The target is a NodB homology domain-containing protein from Agaricomycetes: MLVKYLLSAFLATFVTASPTVQRRQALARVVTSCVNPNTAALTIDDGPYVYLYDVSKALVAANATGTFFFNGNNYACIYDPDSIKRVQYAYSHGHQIGSHTWSHSDLTTLSWDNIHNEMWLVEQALQRIIGVTPAFMRPPYGNYNDLVRQASAIRGQVLALWDFDSGDSTGSTPAQSEAAYTQLIARHPSNILALNHETEETTAHQVLPFAIQKLQAAGYRLVSLAECTGLPAYQSVGAPGTPDSTWHC

The starting design is a 71-residue minibinder: MADFSGLSREELEALMDELVKAFSAAHESGDFESFFEQYGFEDQEDSLEYAFETFRELFDAWHERKNAAAQ

Here is the predicted structure of the unmutated complex.
């Protein structure tokens, strides 16, 4: 009798207590580095694209987790049947999914309503395809201002920058990107937040397999951005939707 | 929770423009208390969180109106 009342009160307390929503600041937090020592977050932008499967396979084979920042309509439309499969594949293999905006426009050139639209459309797509609301966004080109941070605070998303750029989207050859990773690892920083792009074939097939091996050999744990920063990966996790005719770019 | 169901898309856009300007001004000046009082947020347990939920509901209502024409 008494134990049942205590368990009921305990369960009612947990059931009636909403998850504590972390108080938002007027401007969204900007994260440029990990917090946890001996962690590396390999972050991968501009997908979902054709090389995603190979990036995920390289990570999974190494018992590592990646973080993908997806666009809605950049190299591909996120609602294309193949794109939906790629988003589901990355998520189901344990990688963190974040937002890279709808069109990959420079958000600092947009009005407040268009910044919100760029973020909202990706939120809708991720809710539909994998049932999540992302807690992180990466602004295209790393460009942001106070208006972008205000919009992101309203959307509940943290801005993710980086403290290491592989150079894969800015003219580095694979060998140059690998040399940059080698020099980074030789300095052995406490943690690493690395920028890469899955839309570069050589990144997927040369640079990332090299970086995974070298980082782990140097003692880094390859973890999600959420884990390396100690922040939640998602604002919510629920059931995905069923495709219909509204799923288009 | 605010109810935007009676507003047209144009009315939502006008409200968004007003709130964006007022919030941006509050942020630039650092005077959020006046902003909260102007819009009746000062009586909430967390005025900033309540304002953000209100903005999200407003923008989501606007997106619903905008996207309905595509169906």
């Amino acid at each position: 009798m008494l134990v049942k009342y205590l368990l009921s009160a305990f369960l009612a307390t947990f059931v009636t207590a909403s998850p504590t929503v972390q108080r938002r600041q007027a401007l969204a937090r900007v994260v440029t580095s990990c917090v946890n020592p001996n962690t590396a977050a390999l972050t991968i932008d501009d997908g979902p694209y054709v090389y995603l499967y190979d990036v995920s396979k390289a990570l999974v084979a190494a018992n590592a987790t990646g973080t993908f920042f997806f666009n809605g309509n950049n190299y591909a439309c996120i609602y294309d049947p193949d794109s939906i499969k790629r988003v589901q594949y990355a998520y189901s293999h344990g990688h963190q999914i974040g937002s890279h905006t709808w069109s990959h426009s420079d958000l600092t050139t947009l009005s407040w309503d268009n910044i919100h639209n760029e973020m909202w459309l990706v939120e809708q797509a991720l809710q539909r395809i994998i049932g999540v609301t992302p807690a992180f966004m990466r602004p295209p080109y790393g460009n942001y201002n106070d208006l972008v941070r205000q919009a992101s605070a309203i959307r509940g998303q943290v801005l993710a920058l980086w403290d290491f750029d592989s150079g894969d989207s800015t003219g580095s050859t694979p060998a140059q990107s690998e040399a940059a990773y080698t020099q980074l690892i030789a300095r052995h920083p406490s943690n690493i937040l690395a920028l890469n792009h899955e839309t570069e074939e050589t990144t997927a097939h040369q640079v990332l397999p090299f970086a995974i091996q070298k980082l782990q050999a140097a003692g880094y744990r390859l973890v999600s951005l959420a884990e390396c920063t100690g922040l939640p990966a998602y604002q919510s996790v629920g059931a995905p939707g069923t495709p219909d005719s509204t799923w288009h770019c | 929770m605010a109810d935007f169901s009676g507003l047209s898309r144009e009315e939502l856009e006008a409200l968004m423009d007003e709130l964006v300007k007022a919030f941006s001004a509050a942020h630039e000046s650092g005077d959020f208390e006046s902003f909260f009082e102007q819009y009746g947020f000062e009586d909430q347990e967390d005025s900033l969180e309540y304002a953000f939920e209100t903005f999200r509901e407003l923008f989501d209502a606007w997106h619903e109106r905008k996207n309905a024409a595509a169906q």

Binder helices 1 and 2 meet target A26, L27, W112 and Q150, while helix 3 runs from target R24–A26 past I154 and R155 to H116, N117 and W120. Every structure and binding effect here is computed, not measured. Residues are the binder's unless marked as the target's, and each mutant is compared with the baseline, the best design so far.

What do F52→A and F55→Y do together? Both helix 3 rings contact target I154, and F52 also covers target R24–A26 and A153.

Result: The pair is predicted to be damaging, and no reliable pose emerges. Lost bulk at 52 may matter, but neither replacement is isolated.

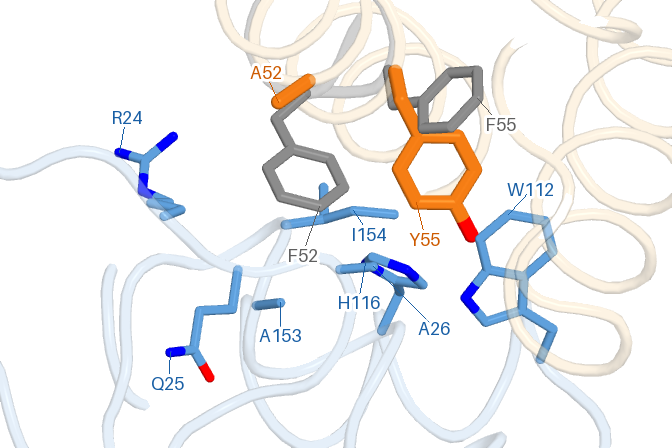
F52→A and F55→Y overlaid on the earlier pose near target R24–A26 and I154, with old side chains gray, new ones orange and target residues blue. The close-ups each come from a single predicted structure, whose polar contacts are dashed; a bond that most other predictions lack is treated as absent in the text.

What about T54→V with N67→Q, both in helix 3? T54 has no steady target contact, and N67 grazes target W120.

Result: The modelled interface improves, and both replacements enter the baseline. In a shifted pose, Q67 lies against target W120 and hydrogen-bonds to target Q124, while H27 gains target R23. V54 makes no steady contact, so glutamine's longer reach is a plausible, unproven explanation.

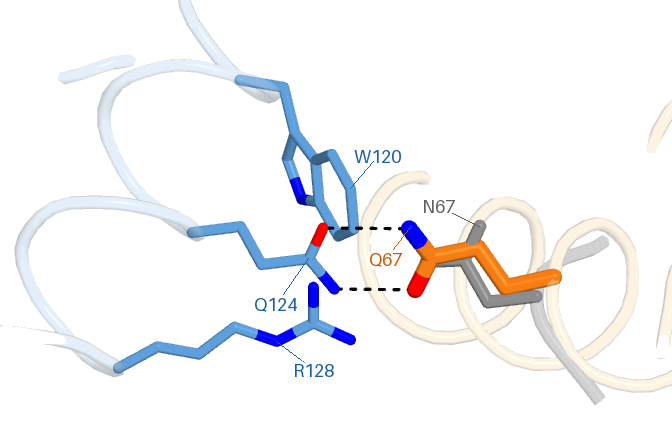
N67→Q near target W120, Q124 and R128, with the old binder overlaid on the new pose.

How do S24→K and R56→N fare? S24, in helix 1, brushes target L147 and Q150; R56, in helix 3, contacts target I154 and hydrogen-bonds to its backbone.

Result: This mutant is predicted to destabilize the complex severely, leaving no dependable pose. Lysine may crowd its site, or asparagine may fall short.

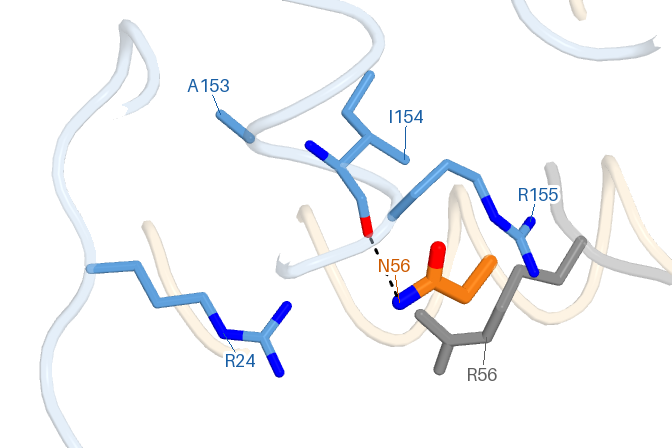
R56→N near target R24, I154 and R155.

What follows from K66→R, where the helix 3 lysine has no steady partner?

Result: The modelled interface deteriorates. R66 only skims target N114 and N117, and the binder shifts away from target Q22 and R23. New contacts with target V3, L7 and F14 apparently do not compensate.

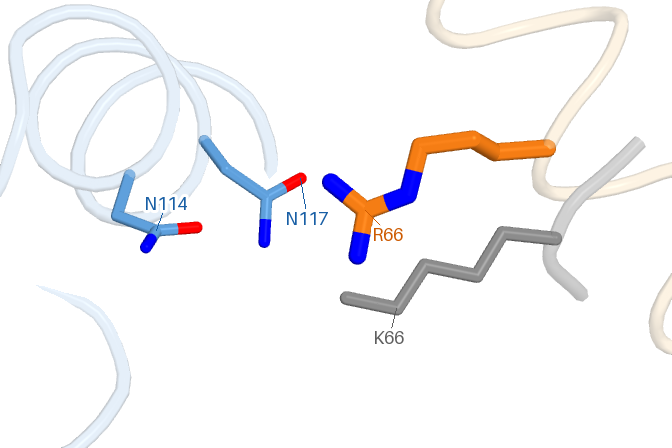
K66→R beside target N114 and N117.

What happens with F23→H, where the helix 1 ring rests against target A26 and Q150?

Result: The replacement is predicted to be damaging. H23 hydrogen-bonds to target Q150 but leaves target A26, and contacts with target Q22 and R23 disappear. The accompanying pose shift may matter more than histidine itself.

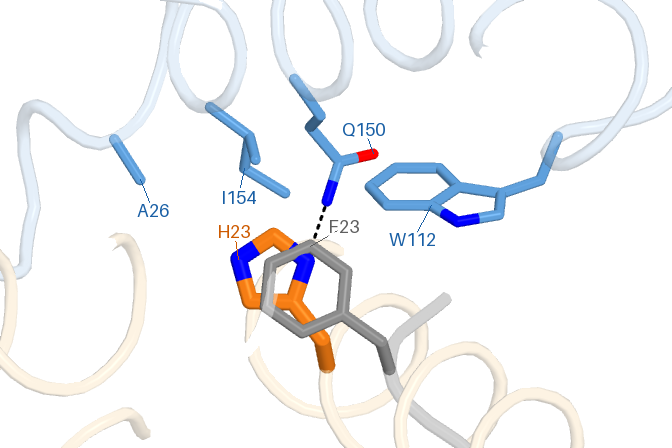
F23→H near target A26 and Q150.

What does Q44→L do at a loop position without steady target contact?

Result: It is predicted to destabilize the complex. L44 finds no partner either, so local contacts offer no explanation, although the pose again moves off target Q22 and R23.

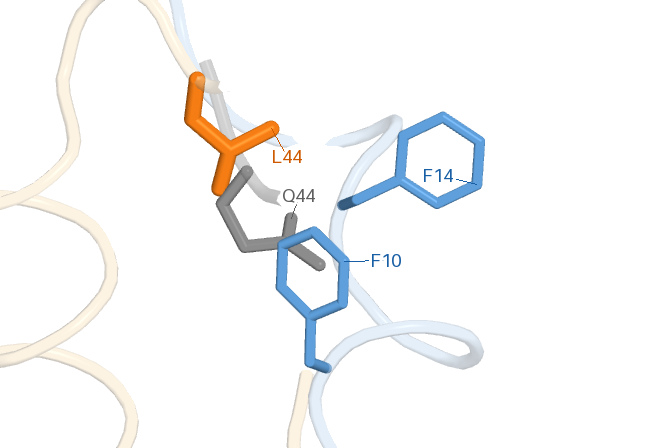
Q44→L near target F10 and F14.

How does L15→E fare in helix 1, where the leucine has no steady target contact?

Result: The modelled interface deteriorates. The pose shifts and E15 meets target L2, a greasy neighbour that probably suits a charge poorly.

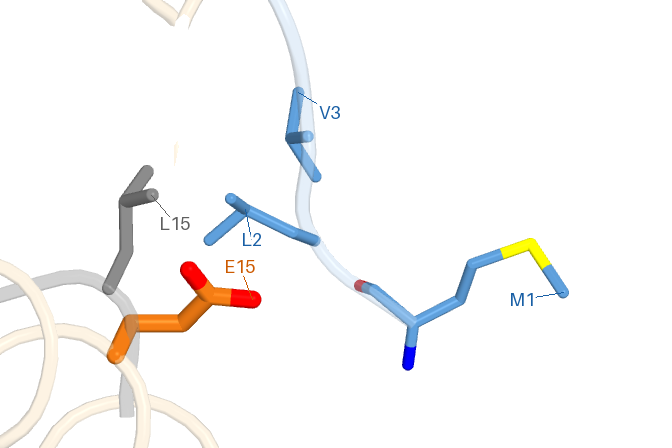
L15→E near target M1, L2 and V3.

What about F55→Q, which exchanges the ring against target I154 for an amide?

Result: The replacement is predicted to be advantageous and joins the baseline. Q55 still contacts target I154, L19 and Y39 gain target L7, and F52 regains target A26. A slimmer side chain may let its neighbours settle.

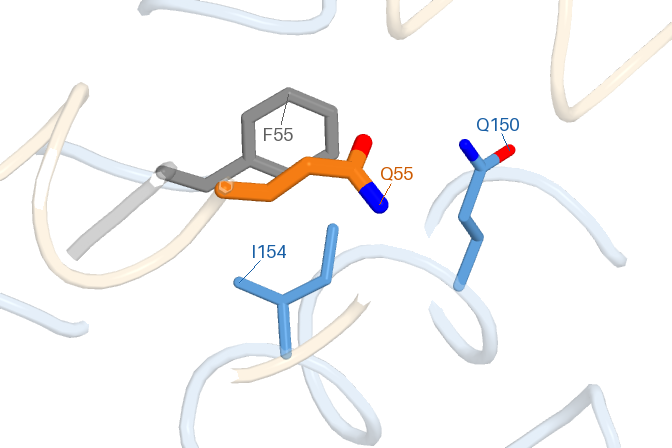
F55→Q beside target Q150 and I154.

What do L19→M and G40→Q do together? L19, in helix 1, contacts target L7, and loop residue G40 grazes target K4.

Result: The modelled interface deteriorates sharply. Neither new residue holds a contact, and the shifted pose separates Y39 from target L7 and F23 from target Q150. Leucine's shape or glycine's backbone freedom could be what is missed.

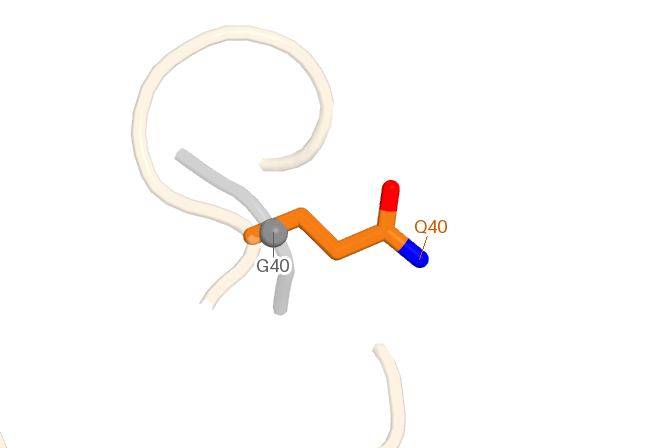
G40→Q, with the old binder overlaid on the new pose and no target residue close enough to draw.

How do Q38→E, F52→L and E57→D combine? Q38, in helix 2, brushes target K4; F52 contacts target A26, A153 and I154; E57, in helix 3, has no steady partner.

Result: The trio is predicted to stabilize the complex greatly and is carried forward. E38 settles against the oppositely charged target K4, L52 contacts target R24, A153 and I154, and D57 skims target F14. The pose shifts, pairing D46 with target R23 and V54 with target L11. Charge matching and a better hydrophobic fit may both contribute, but credit cannot be divided.

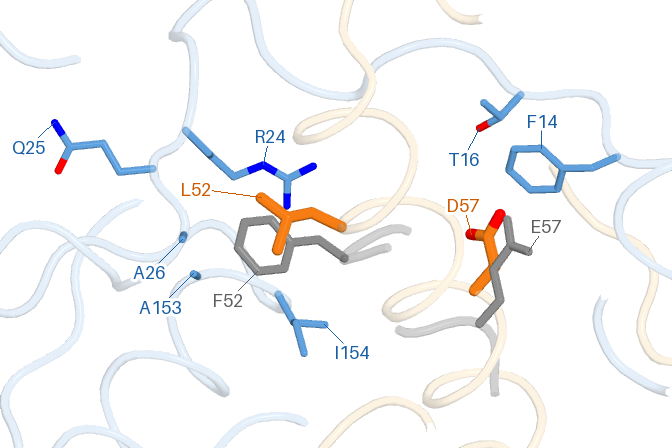
F52→L and E57→D near target F14, R24–A26, A153 and I154.

What does F23→H do on this baseline, where F23 still contacts target A26 and Q150?

Result: It is predicted to be tolerated, with no real gain, so F23 stays. H23 keeps target Q150 and hydrogen-bonds to the backbone of target A26. This time the pose holds, suggesting that histidine's effect depends on its surroundings.

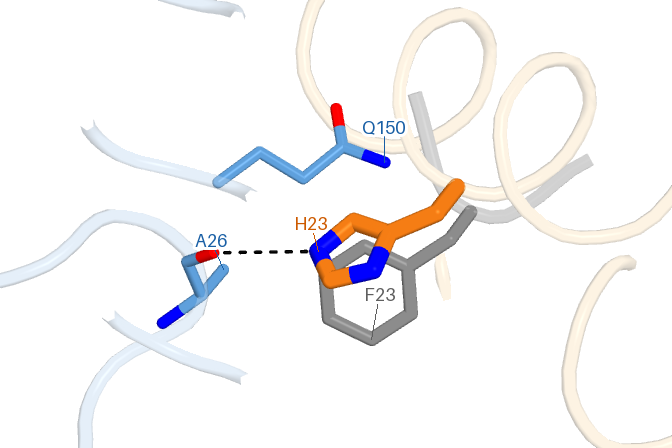
F23→H beside target A26 and Q150.

What follows from D60→R? This helix 3 aspartate hydrogen-bonds to target W120 and forms a salt bridge with target R155.

Result: The charge reversal is predicted to be highly damaging. R60 has no steady partner, H63 loses packing with target N117, and Q67 with target W120. Repulsion from target R155 probably adds to the loss of both bonds.

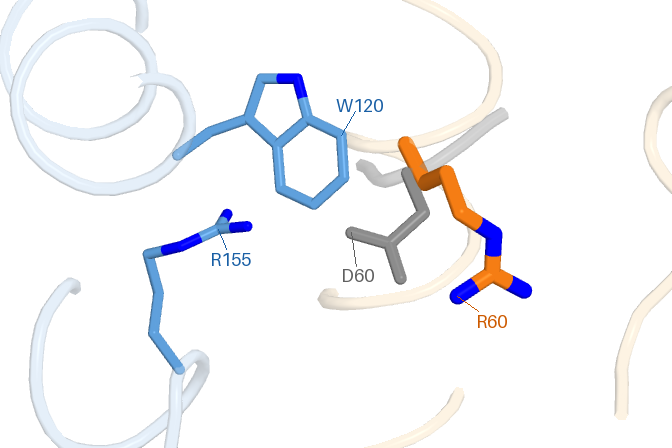
D60→R near target W120 and R155.

What about F23→L, placing an aliphatic side chain where the ring meets target A26 and Q150?

Result: The modelled interface is about as good as before, and the baseline stands. L23 keeps only target Q150, and L52 loses target A153. An aromatic ring seems dispensable here.

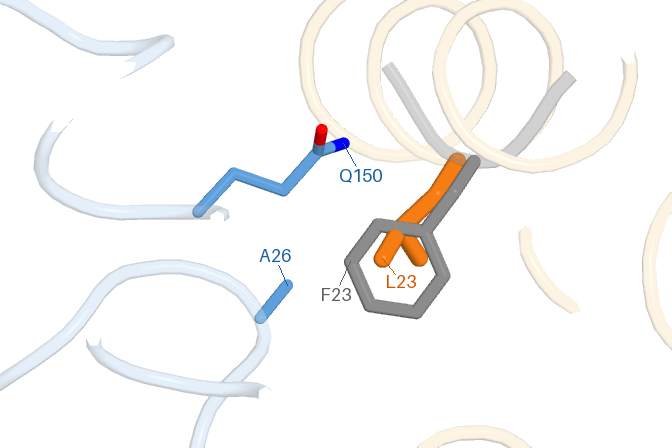
F23→L beside target A26 and Q150.

How does M16→A fare, shortening a helix 1 side chain that lies against target W112?

Result: Alanine is predicted to be advantageous and is retained. A16 still touches target W112, which W62 now also reaches. K66 gains a hydrogen bond to target N117, and Y50 one to the backbone of target A12. Less bulk may allow a closer approach.

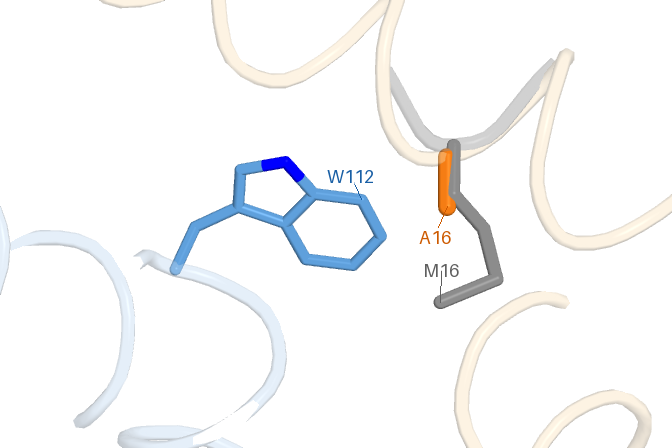
M16→A beside target W112.

What happens when F23→H accompanies E49→R? F23 contacts target A26 and Q150, while E49, in helix 3, forms a salt bridge with target R24.

Result: The pair is predicted to destabilize the complex severely, with no trustworthy pose. Since H23 was tolerated on the previous baseline, suspicion falls on arginine facing arginine, though E49→R is not tested alone.

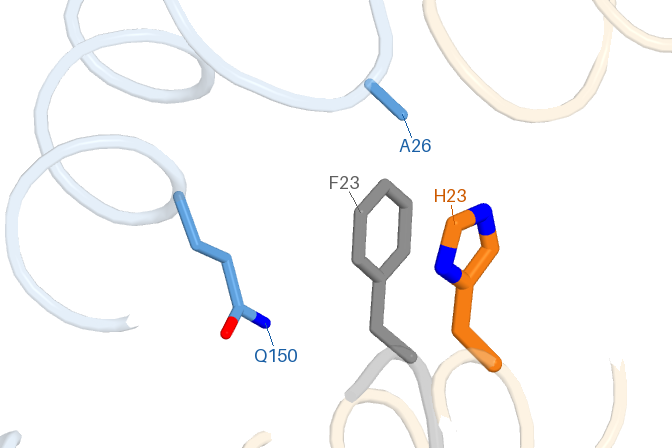
F23→H overlaid on the earlier pose near target A26 and Q150.

What do E18→Q, F41→Y and V54→E do together? Helix 1 residue E18 contacts target V3, loop residue F41 target L7, and V54 target L11.

Result: The modelled interface deteriorates. Q18 and Y41 lose their contacts, E54 moves to target L6, and the shifted pose pulls F4 and L7 off target F10. Added polarity at 41 and 54 may suit this hydrophobic stretch poorly.

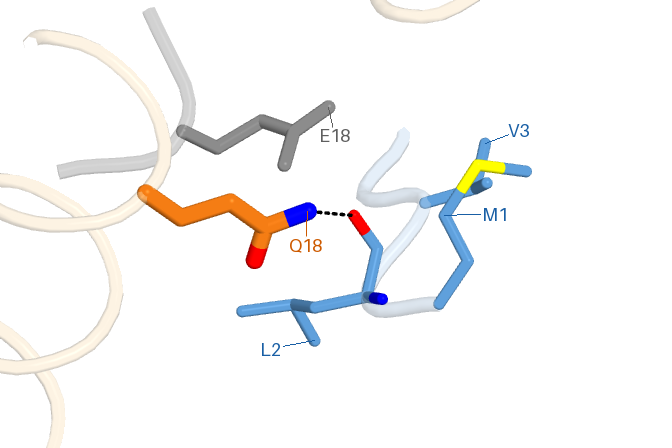
E18→Q near target M1, L2 and V3.

How do F41→M, D60→N and H63→Q combine? F41 contacts target L7, and D60 bonds to target W120 and R155. H63, in helix 3, lies against target H116, N117 and W120, hydrogen-bonding to target N117.

Result: This mutant is predicted to be very damaging. M41 moves to target L11, N60 keeps only a hydrogen bond to target R155, and Q63 loses target H116 and its hydrogen bond. The salt bridge from D46 to target R23 also goes. Losing the charge at 60 is a likely contributor, consistent with D60→R, but is not isolated.

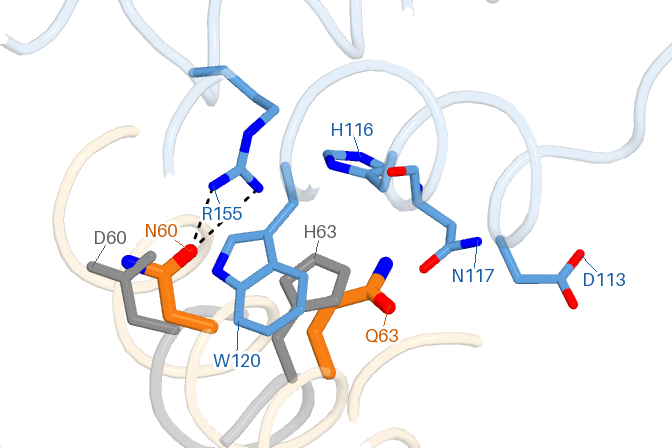
D60→N and H63→Q near target H116, N117, W120 and R155.

The best design carries M16→A, Q38→E, F52→L, T54→V, F55→Q, E57→D and N67→Q. It is predicted to bind far better than the start, with a confidently modelled interface: MADFSGLSREELEALADELVKAFSAAHESGDFESFFEEYGFEDQEDSLEYALEVQRDLFDAWHERKQAAAQ

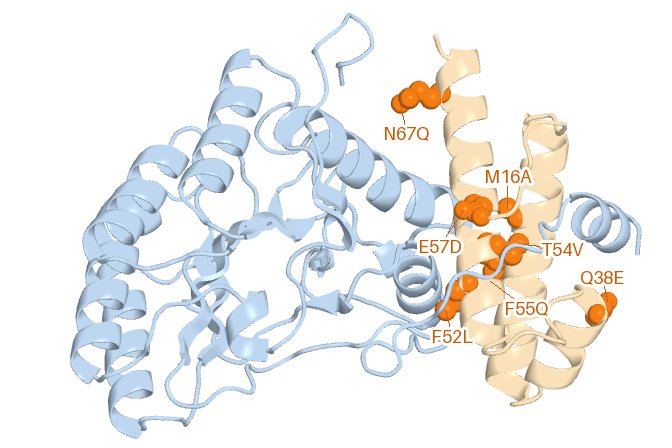
The final complex, with the target pale blue, the binder pale orange and side chains that differ from the start as orange spheres.

The predictions favor acidic residues facing this target's basic ones: D60 at target R155 most clearly, along with E49 at target R24, D46 at target R23 and E38 at target K4. They favor moderate bulk in the centre, with small A16 against target W112, and L52 and Q55 against target I154, beside F59. Position 23 accepts phenylalanine, leucine or histidine once its surroundings fit.

Along helix 3, the favored design uses long R56 to reach target E123 and Q235, and polar H63, K66 and Q67 to hydrogen-bond with target N117 and Q124. Hydrophobic L15, L19, F41 and V54 cover target V3, L7 and L11.

The models argue against losing the negative charge at 60 and against adding charge beside the target's hydrophobic N-terminal stretch. Evidence from combined replacements also cautions against arginine at 49 and shortening R56. Even positions without steady contacts, such as 44, can shift the modelled pose unfavorably.